# Mutating a nanobody against acylphosphatase, one residue at a time

The target, acylphosphatase: MSSKLATRLLIRGRVQSVGYRAWFAAEAERRRLTGWVRNRRDGSVEALILAPAETLHDLIEASRSGPPAARVTEVAFSEEDVQESEAGPGFDVRPTA

The starting nanobody (numbered sequentially, not by an antibody scheme): QVQLQESGGGLVQPGGSLRLSCAASGSISSNLFFGWYRQAPGKQRELVAAIRSSGDASYADSVKGRFTISRDNAKNTVYLQMNSLKPEDTAVYYCTALDMVYSGMYWGQGTQVTVSS

Co-folded model of the target and the binder:
Amino acid sequence: MSSKLATRLLIRGRVQSVGYRAWFAAEAERRRLTGWVRNRRDGSVEALILAPAETLHDLIEASRSGPPAARVTEVAFSEEDVQESEAGPGFDVRPTA
Amino acid sequence: QVQLQESGGGLVQPGGSLRLSCAASGSISSNLFFGWYRQAPGKQRELVAAIRSSGDASYADSVKGRFTISRDNAKNTVYLQMNSLKPEDTAVYYCTALDMVYSGMYWGQGTQVTVSS
Repeated sequence: MSSKLATRLLIRGRVQSVGYRAWFAAEAERRRLTGWVRNRRDGSVEALILAPAETLHDLIEASRSGPPAARVTEVAFSEEDVQESEAGPGFDVRPTA
Repeated sequence: QVQLQESGGGLVQPGGSLRLSCAASGSISSNLFFGWYRQAPGKQRELVAAIRSSGDASYADSVKGRFTISRDNAKNTVYLQMNSLKPEDTAVYYCTALDMVYSGMYWGQGTQVTVSS
């Protein structure tokens, strides 16, 4: 039952239908991170990332801006243990939940 | 809220050493993730080192083997030991913290490190 330490982000504001998920995935892929991003039905964007310490702070800071059309009002983040099955290899854009 | 105060910067000759300190005060949670950034004139800031509350540390390639980050949880203080300093290490060094409980992001005021003959 292996677990991994992950960071969960919840991004609020005008963040859906503005290219946010595609932008986030591109940033994550450029940094070679694993995890996923998705829209939530409440209008937020949710991400789970397994990032080395040296990239986490910069990614969270970039997430506060997002792509040009986004207006981010809040980025909540926390650490949690997740099962390895929660994130596959690479970085995914997952279906809305 | 958390306040970060750096100290320990100064002028040093190439090959020398400095130890930076950064003390956190205020509403300190049980999970601060500390980092050190630096910014040289005309350059973008870059992460130098980071350390989780667990003690897990990571480093930029340019400083691996020369710099060591450590923390004293009882004093809420993070340190950066910088050995074998080079002129390229000249920069303002900033302490940062992520509060992983309350989603806070904090920066210190910066401390100048100058490596020069």

All structures and changes in binding described here were computed, not measured.

## 1. D99T

Asp99, in the binder's CDR3, only grazed the target's Phe77. After D99T, the predicted affinity was lower than that of the starting design, which remained the reference.

Thr99 was just as peripheral, but the binder's Ser103 lost its hold on target Phe77, and its Asn31 lost a hydrogen bond to target Glu79. New contacts from binder Phe33 and Arg52 did not compensate. The aspartate may have mattered indirectly, perhaps by supporting the shape of CDR3.

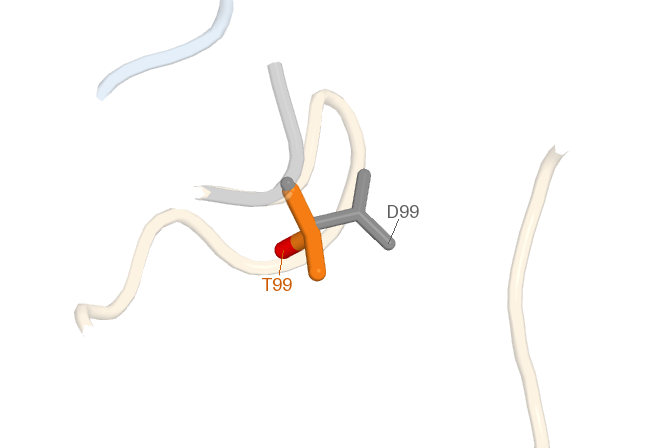
D99T, with the old binder laid onto the new pose, the old side chain gray and the new one orange; target residues, blue in close-ups, are too distant to appear here. Here and below, any dashes link polar atoms that lie close in one sampled model; the discussion ignores those that don't recur across predictions.

## 2. S58G

Ser58, in the binder's CDR2, hydrogen-bonded to both the backbone and the side chain of target Glu54. In this binder, S58G boosted predicted binding, and the variant became the reference.

Gly58 only brushed target Ala53 and Glu54, and binder Tyr37 lost a hydrogen bond to target Asp58, so the contacts did not explain the gain. Possibly glycine, with no side chain and a more permissive backbone, let CDR2 settle more comfortably against the start of the target's helix.

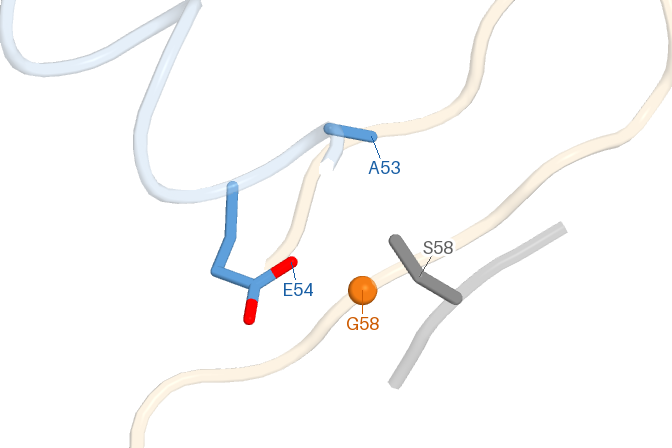
S58G beside target Ala53 and Glu54.

## 3. M105I

Met105, in the binder's CDR3, lay against Glu61 and Arg64 on the target's helix. The M105I variant was predicted to bind better and became the reference, with S58G retained.

Ile105 kept the contact with Arg64 and exchanged Glu61 for Phe77 on the target's neighbouring strand. A branched hydrocarbon suits an aromatic neighbour, and isoleucine has less flexibility to lose on binding than methionine. Either property may have helped.

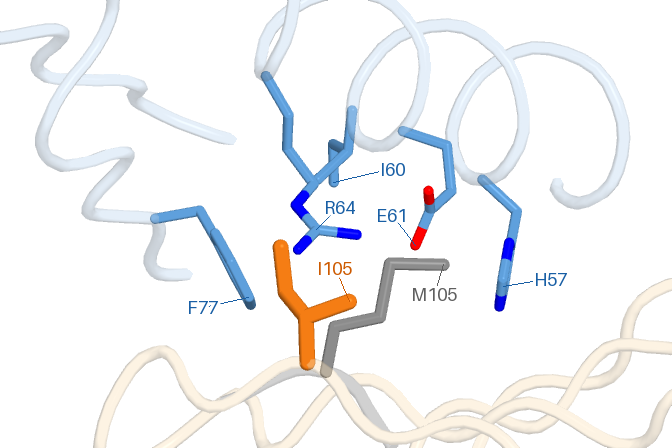
M105I among target His57, Ile60, Glu61, Arg64 and Phe77.

## 4. G35Y

Gly35, in the binder's CDR1, made only faint contact with target His57. Relative to the reference, G35Y weakened the modelled association and was dropped.

Tyr35 rested against target Ala53 and His57 and hydrogen-bonded to the Ala53 backbone. However, binder Phe33 lost its contacts with those same residues and met target Glu79 instead. The added ring probably competed for space that a neighbour already used.

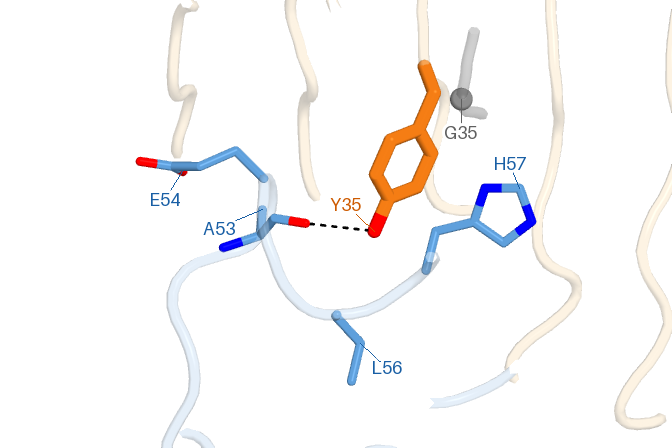
G35Y with target Ala53, Glu54, Leu56 and His57.

## 5. L98R

Leu98, in the binder's CDR3, nestled against target His57, Ile60 and Phe77. With L98R, predicted binding deteriorated sharply, and the reference kept its leucine.

The variant could not be placed reliably on the target, so its contacts were unknown. A likely explanation is that this largely nonpolar patch could not accommodate a long, charged side chain, which is costly to remove from water.

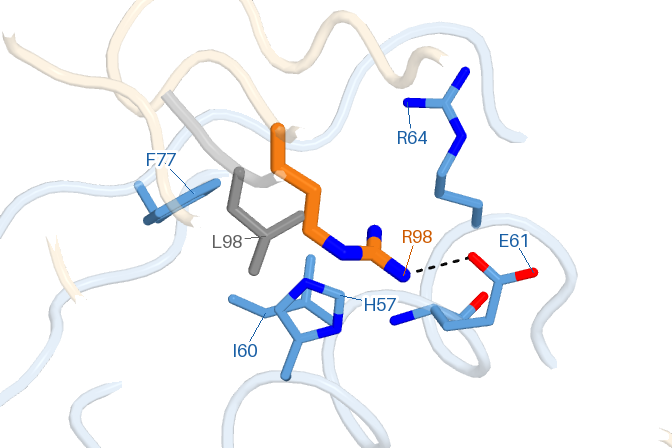
L98R with target His57, Ile60, Glu61, Arg64 and Phe77.

## 6. M100F

Met100, in the binder's CDR3, lay along a target strand, touching Phe77 and Glu79. M100F pushed predicted binding essentially nowhere, so the reference stood.

Phe100 kept both contacts and also reached target Thr7, Ile60 and Ser78. The site evidently had room for a ring, but methionine may already have supplied most of the useful nonpolar coverage.

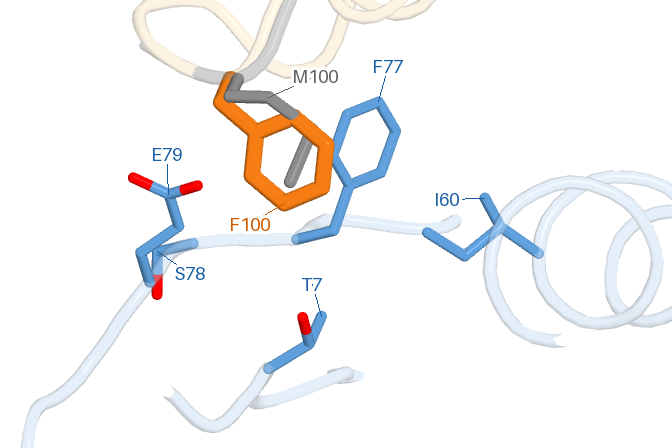
M100F with target Thr7, Ile60, Phe77, Ser78 and Glu79.

## 7. Y59A

Tyr59, in the binder's CDR2, scarcely reached target Glu54. After Y59A, the predicted affinity was about the same, and the mutation was not kept.

Ala59 was similarly marginal, while binder Ala50 picked up a contact with Glu54. That a whole ring could be removed suggested it contributed little to the interface.

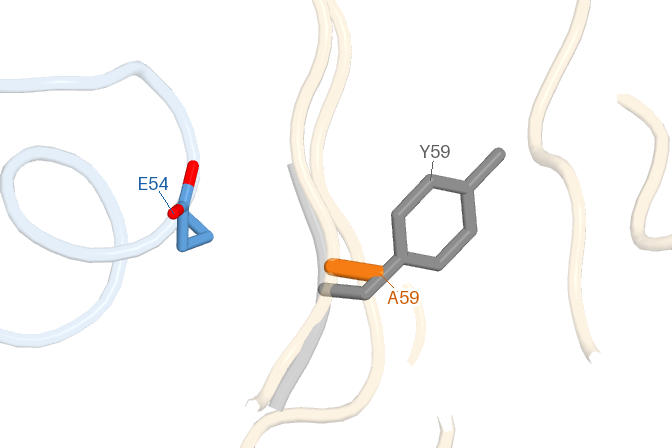
Y59A near target Glu54.

## 8. D99I

D99I put a branched hydrocarbon in place of the CDR3 aspartate that skimmed target Phe77. In this binder, it greatly reduced predicted binding and was discarded.

Ile99 hardly met the target either. As with threonine, binder Ser103 let go of target Phe77, and binder Asn31 lost its bond to target Glu79. Similar damage from two replacements supported an indirect role for the aspartate.

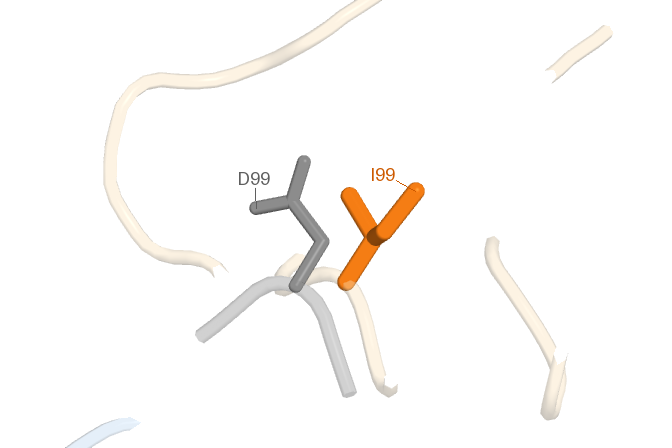
D99I, with no target residue near enough to be drawn.

## 9. S103M

Ser103, in the binder's CDR3, touched target Ala76 and Phe77 and hydrogen-bonded to the Phe77 backbone. The S103M variant was predicted to bind far worse, so serine stayed.

Met103 still touched both residues, but the hydrogen bond was gone. The exposed backbone of a strand offers polar groups that a small hydroxyl can satisfy, and methionine probably brought unhelpful bulk while leaving one of them without a partner.

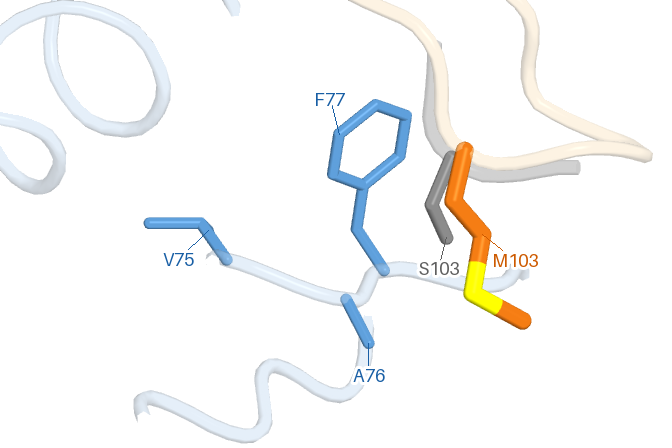
S103M beside target Val75, Ala76 and Phe77.

## 10. Y59F

Y59F removed only the hydroxyl from the CDR2 tyrosine that lay just within reach of target Glu54. Relative to the reference, the modelled association was essentially unaltered, and tyrosine was retained.

Phe59 made the same glancing contact. Together with Y59A, this suggested that neither the hydroxyl nor the ring mattered much to the target.

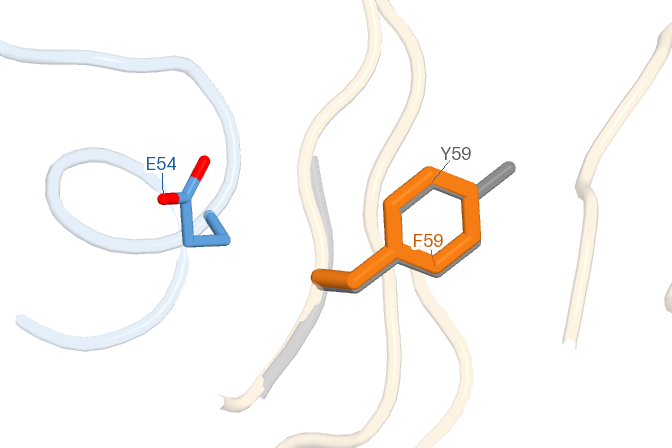
Y59F near target Glu54.

## 11. M100D

M100D placed a short, acidic side chain where the CDR3 methionine covered target Phe77 and Glu79. Predicted binding deteriorated severely, and the reference was unchanged.

Asp100 touched only Phe77. The hydrogen bonds from binder Asn31 to target Glu79 and from binder Ser103 to target Phe77 disappeared, with Ser103 turning to target Glu74. Lost nonpolar surface and repulsion from Glu79 were plausible causes, consistent with the tolerance for phenylalanine here.

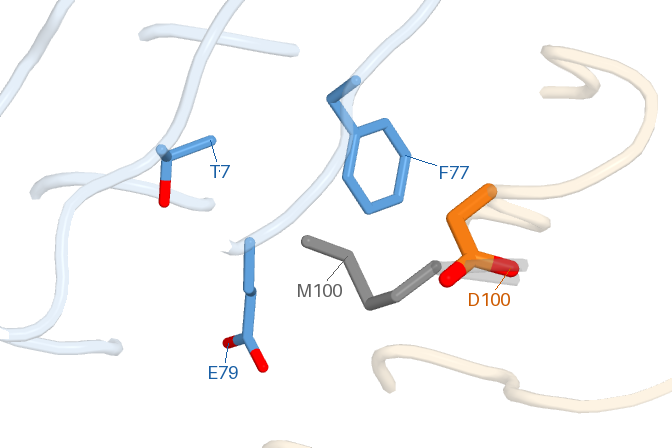
M100D with target Thr7, Phe77 and Glu79.

## 12. S103T

S103T added a methyl group to the CDR3 serine that sat against target Ala76 and bonded to the backbone of Phe77. It pushed predicted binding downward and was set aside.

Thr103 touched both residues but made no such bond, despite having a hydroxyl. Its branch may have turned that group away from the strand, so even a conservative mutation could spoil the geometry.

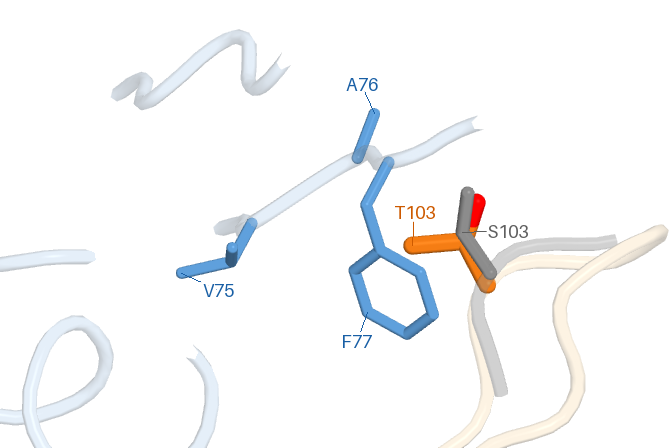
S103T beside target Val75, Ala76 and Phe77.

## 13. A50S

Ala50, in the binder's CDR2, rested against target His57. After A50S, the predicted affinity was lower, and alanine stayed.

Ser50 kept that contact and added a hydrogen bond to the backbone of target Ala53. Binder Tyr37 regained its bond to target Asp58, while binder Leu47 lost contact with His57. The new bonds may not have repaid the cost of burying a polar group.

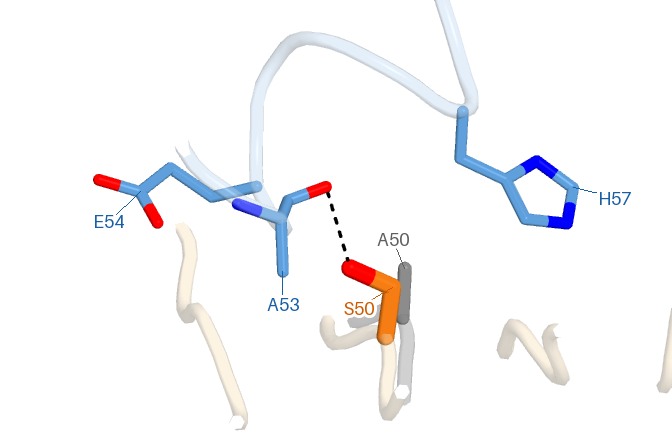
A50S with target Ala53, Glu54 and His57.

## 14. A50K

A50K replaced the same CDR2 alanine, next to target His57, with a long, positive side chain. In this binder, it reduced predicted binding steeply and was rejected.

The binder shifted on the target, with Lys50 meeting target Glu54 and Thr55. Binder Arg52 gained a salt bridge to Glu54, but binder Phe33 left target Ala53 and Leu56, and binder Asn31 lost its bond to target Glu79. Lysine was probably too large and polar for the original arrangement.

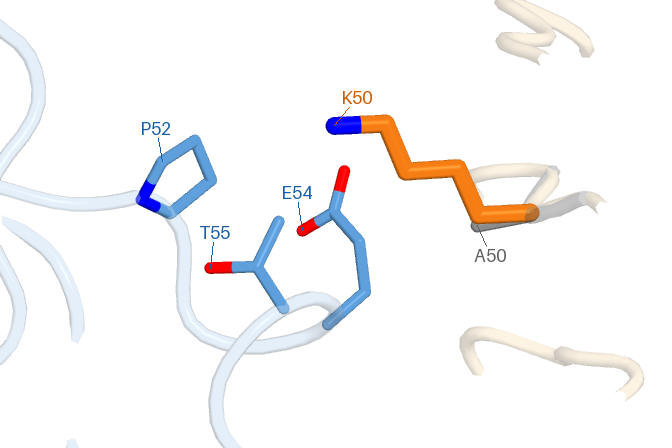
A50K with target Pro52, Glu54 and Thr55, the old binder laid onto the new pose.

## 15. F33I

Phe33, in the binder's CDR1, contacted target Ala53, Leu56 and His57, and its backbone hydrogen-bonded to His57. The F33I variant was predicted to bind better and became the reference, carrying S58G and M105I with it.

Ile33 only brushed target Ala53, Leu56 and Glu79. Binder Tyr37 moved its hydrogen bond from target His57 to Asp58, binder Ala50 gained contact with target Glu54, and binder Leu47 lost His57 and Asp58. These exchanges gave no clear explanation, though the smaller side chain may have let the surrounding surface seat better.

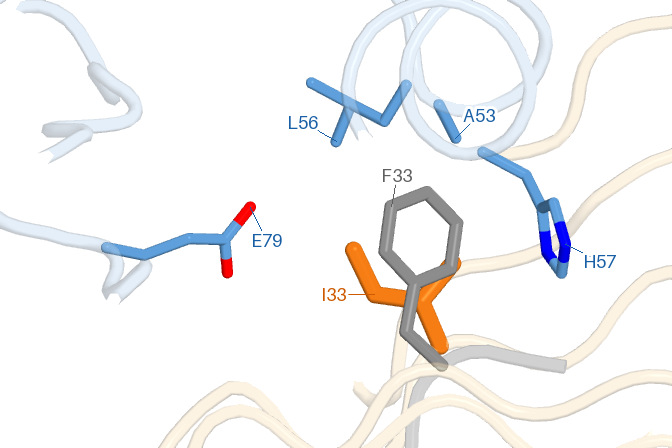
F33I with target Ala53, Leu56, His57 and Glu79.

## 16. G58S

G58S restored the original CDR2 serine where glycine lightly touched target Glu54. Relative to the reference, it greatly weakened the modelled association, so glycine remained.

Ser58 pressed against Glu54 and bonded to its backbone, and binder Ile105 gained contact with target His57. Again the contacts did not account for the result. Glycine had now been preferred in two backgrounds, suggesting that space or backbone freedom outweighed a hydrogen bond here.

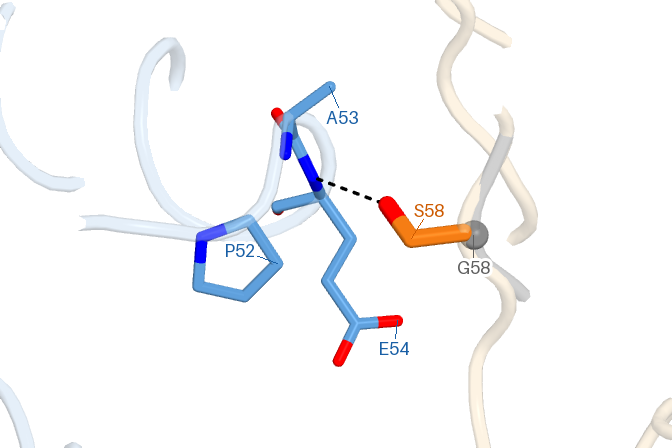
G58S beside target Pro52, Ala53 and Glu54.

## 17. D56E

Asp56, in the binder's CDR2, made slight contact with target Ala53. With D56E, predicted binding persisted roughly unchanged, and the mutation was not adopted.

The longer Glu56 hydrogen-bonded to the Ala53 backbone but also brought its negative charge close to target Glu54. The bond and the repulsion may have cancelled out.

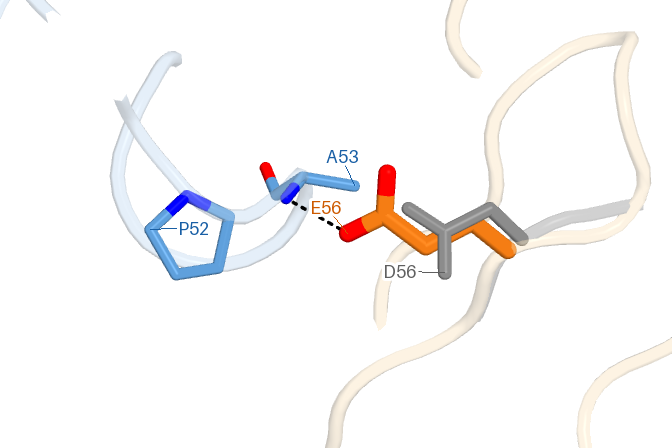
D56E near target Pro52 and Ala53.

## 18. S103A

S103A removed the hydroxyl from the CDR3 serine that touched target Ala76 and bonded to the Phe77 backbone. It pushed predicted binding downward, and the reference kept serine.

Ala103 still touched both residues but lacked the hydrogen bond. Since a smaller residue had now fared poorly alongside two larger ones, bulk alone was an unlikely explanation. The missing bond was common to all three.

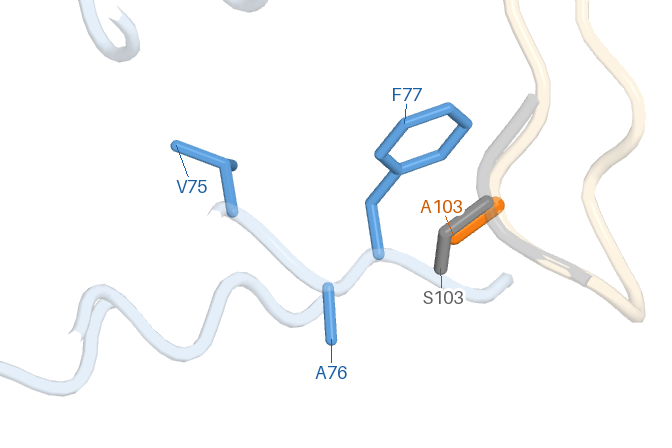
S103A beside target Val75, Ala76 and Phe77.

## 19. D99S

D99S put a small, neutral, polar residue in place of the CDR3 aspartate at the fringe of target Phe77. After this mutation, the predicted affinity was much lower, and aspartate was retained.

Ser99 remained peripheral. Binder Tyr37 gained a hydrogen bond to target His57 and lost its close fit against Asp58, which hardly explained so large a drop. The losses at binder Asn31 and Ser103 did not recur, so they could not be the whole story at this position. The aspartate's charge or its influence on the loop may have been what mattered.

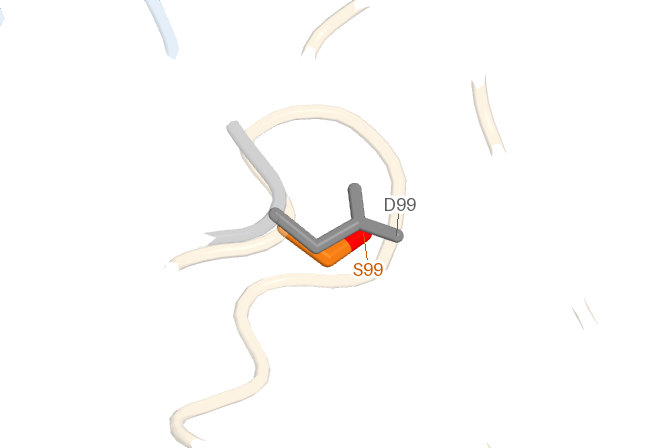
D99S, with no target residue near enough to be drawn.

## The resulting design

The best design combined F33I+S58G+M105I. It was predicted to bind far better than the starting nanobody, and its interface was modelled with confidence.

Its sequence: QVQLQESGGGLVQPGGSLRLSCAASGSISSNLIFGWYRQAPGKQRELVAAIRSSGDAGYADSVKGRFTISRDNAKNTVYLQMNSLKPEDTAVYYCTALDMVYSGIYWGQGTQVTVSS

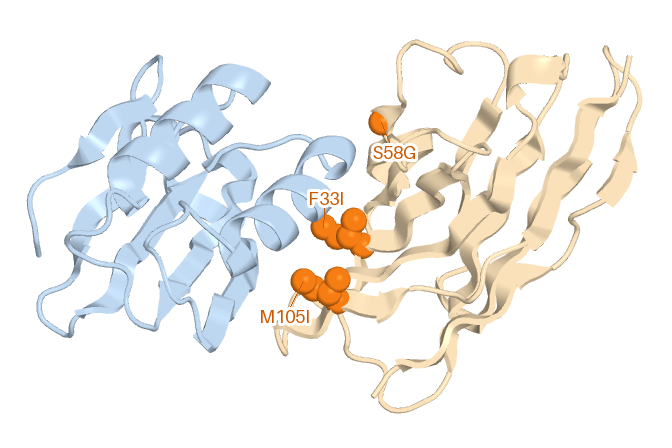
The whole final complex, with the target pale blue, the binder pale orange and the side chains of F33I+S58G+M105I as orange spheres.

## What this target wants from a binder

The predictions favored a binder that spanned the target's helix around His57 and its strand around Phe77. CDR3 covered this surface with nonpolar side chains: Leu98, methionine or phenylalanine at 100, and isoleucine in preference to methionine at 105. Binder Ser103 added a hydrogen bond to the Phe77 backbone that no tested replacement reproduced, and binder Asp99 was worth keeping although it scarcely met the target.

Polar contacts surrounded this core in the final model. Binder Asn31 and Arg52 engaged target Glu79 through a hydrogen bond and a salt bridge, while the framework's Tyr37 bonded to target Asp58 and its Trp107 to target His57 and Glu61. These positions were never mutated, so their preferences remained untested.

Near the start of the target's helix, the predictions favored less bulk on the binder: isoleucine over phenylalanine at 33, glycine at 35 and 58, and alanine at 50. Positions 56 and 59 were indifferent to the mutations tried. The predictions argued against the charged residues tested at 50, 98 and 100, against replacing Asp99 or Ser103, and against adding hydrogen bonds for their own sake, since new bonds from positions 35, 50, 56 and 58 brought no gain in modelled binding.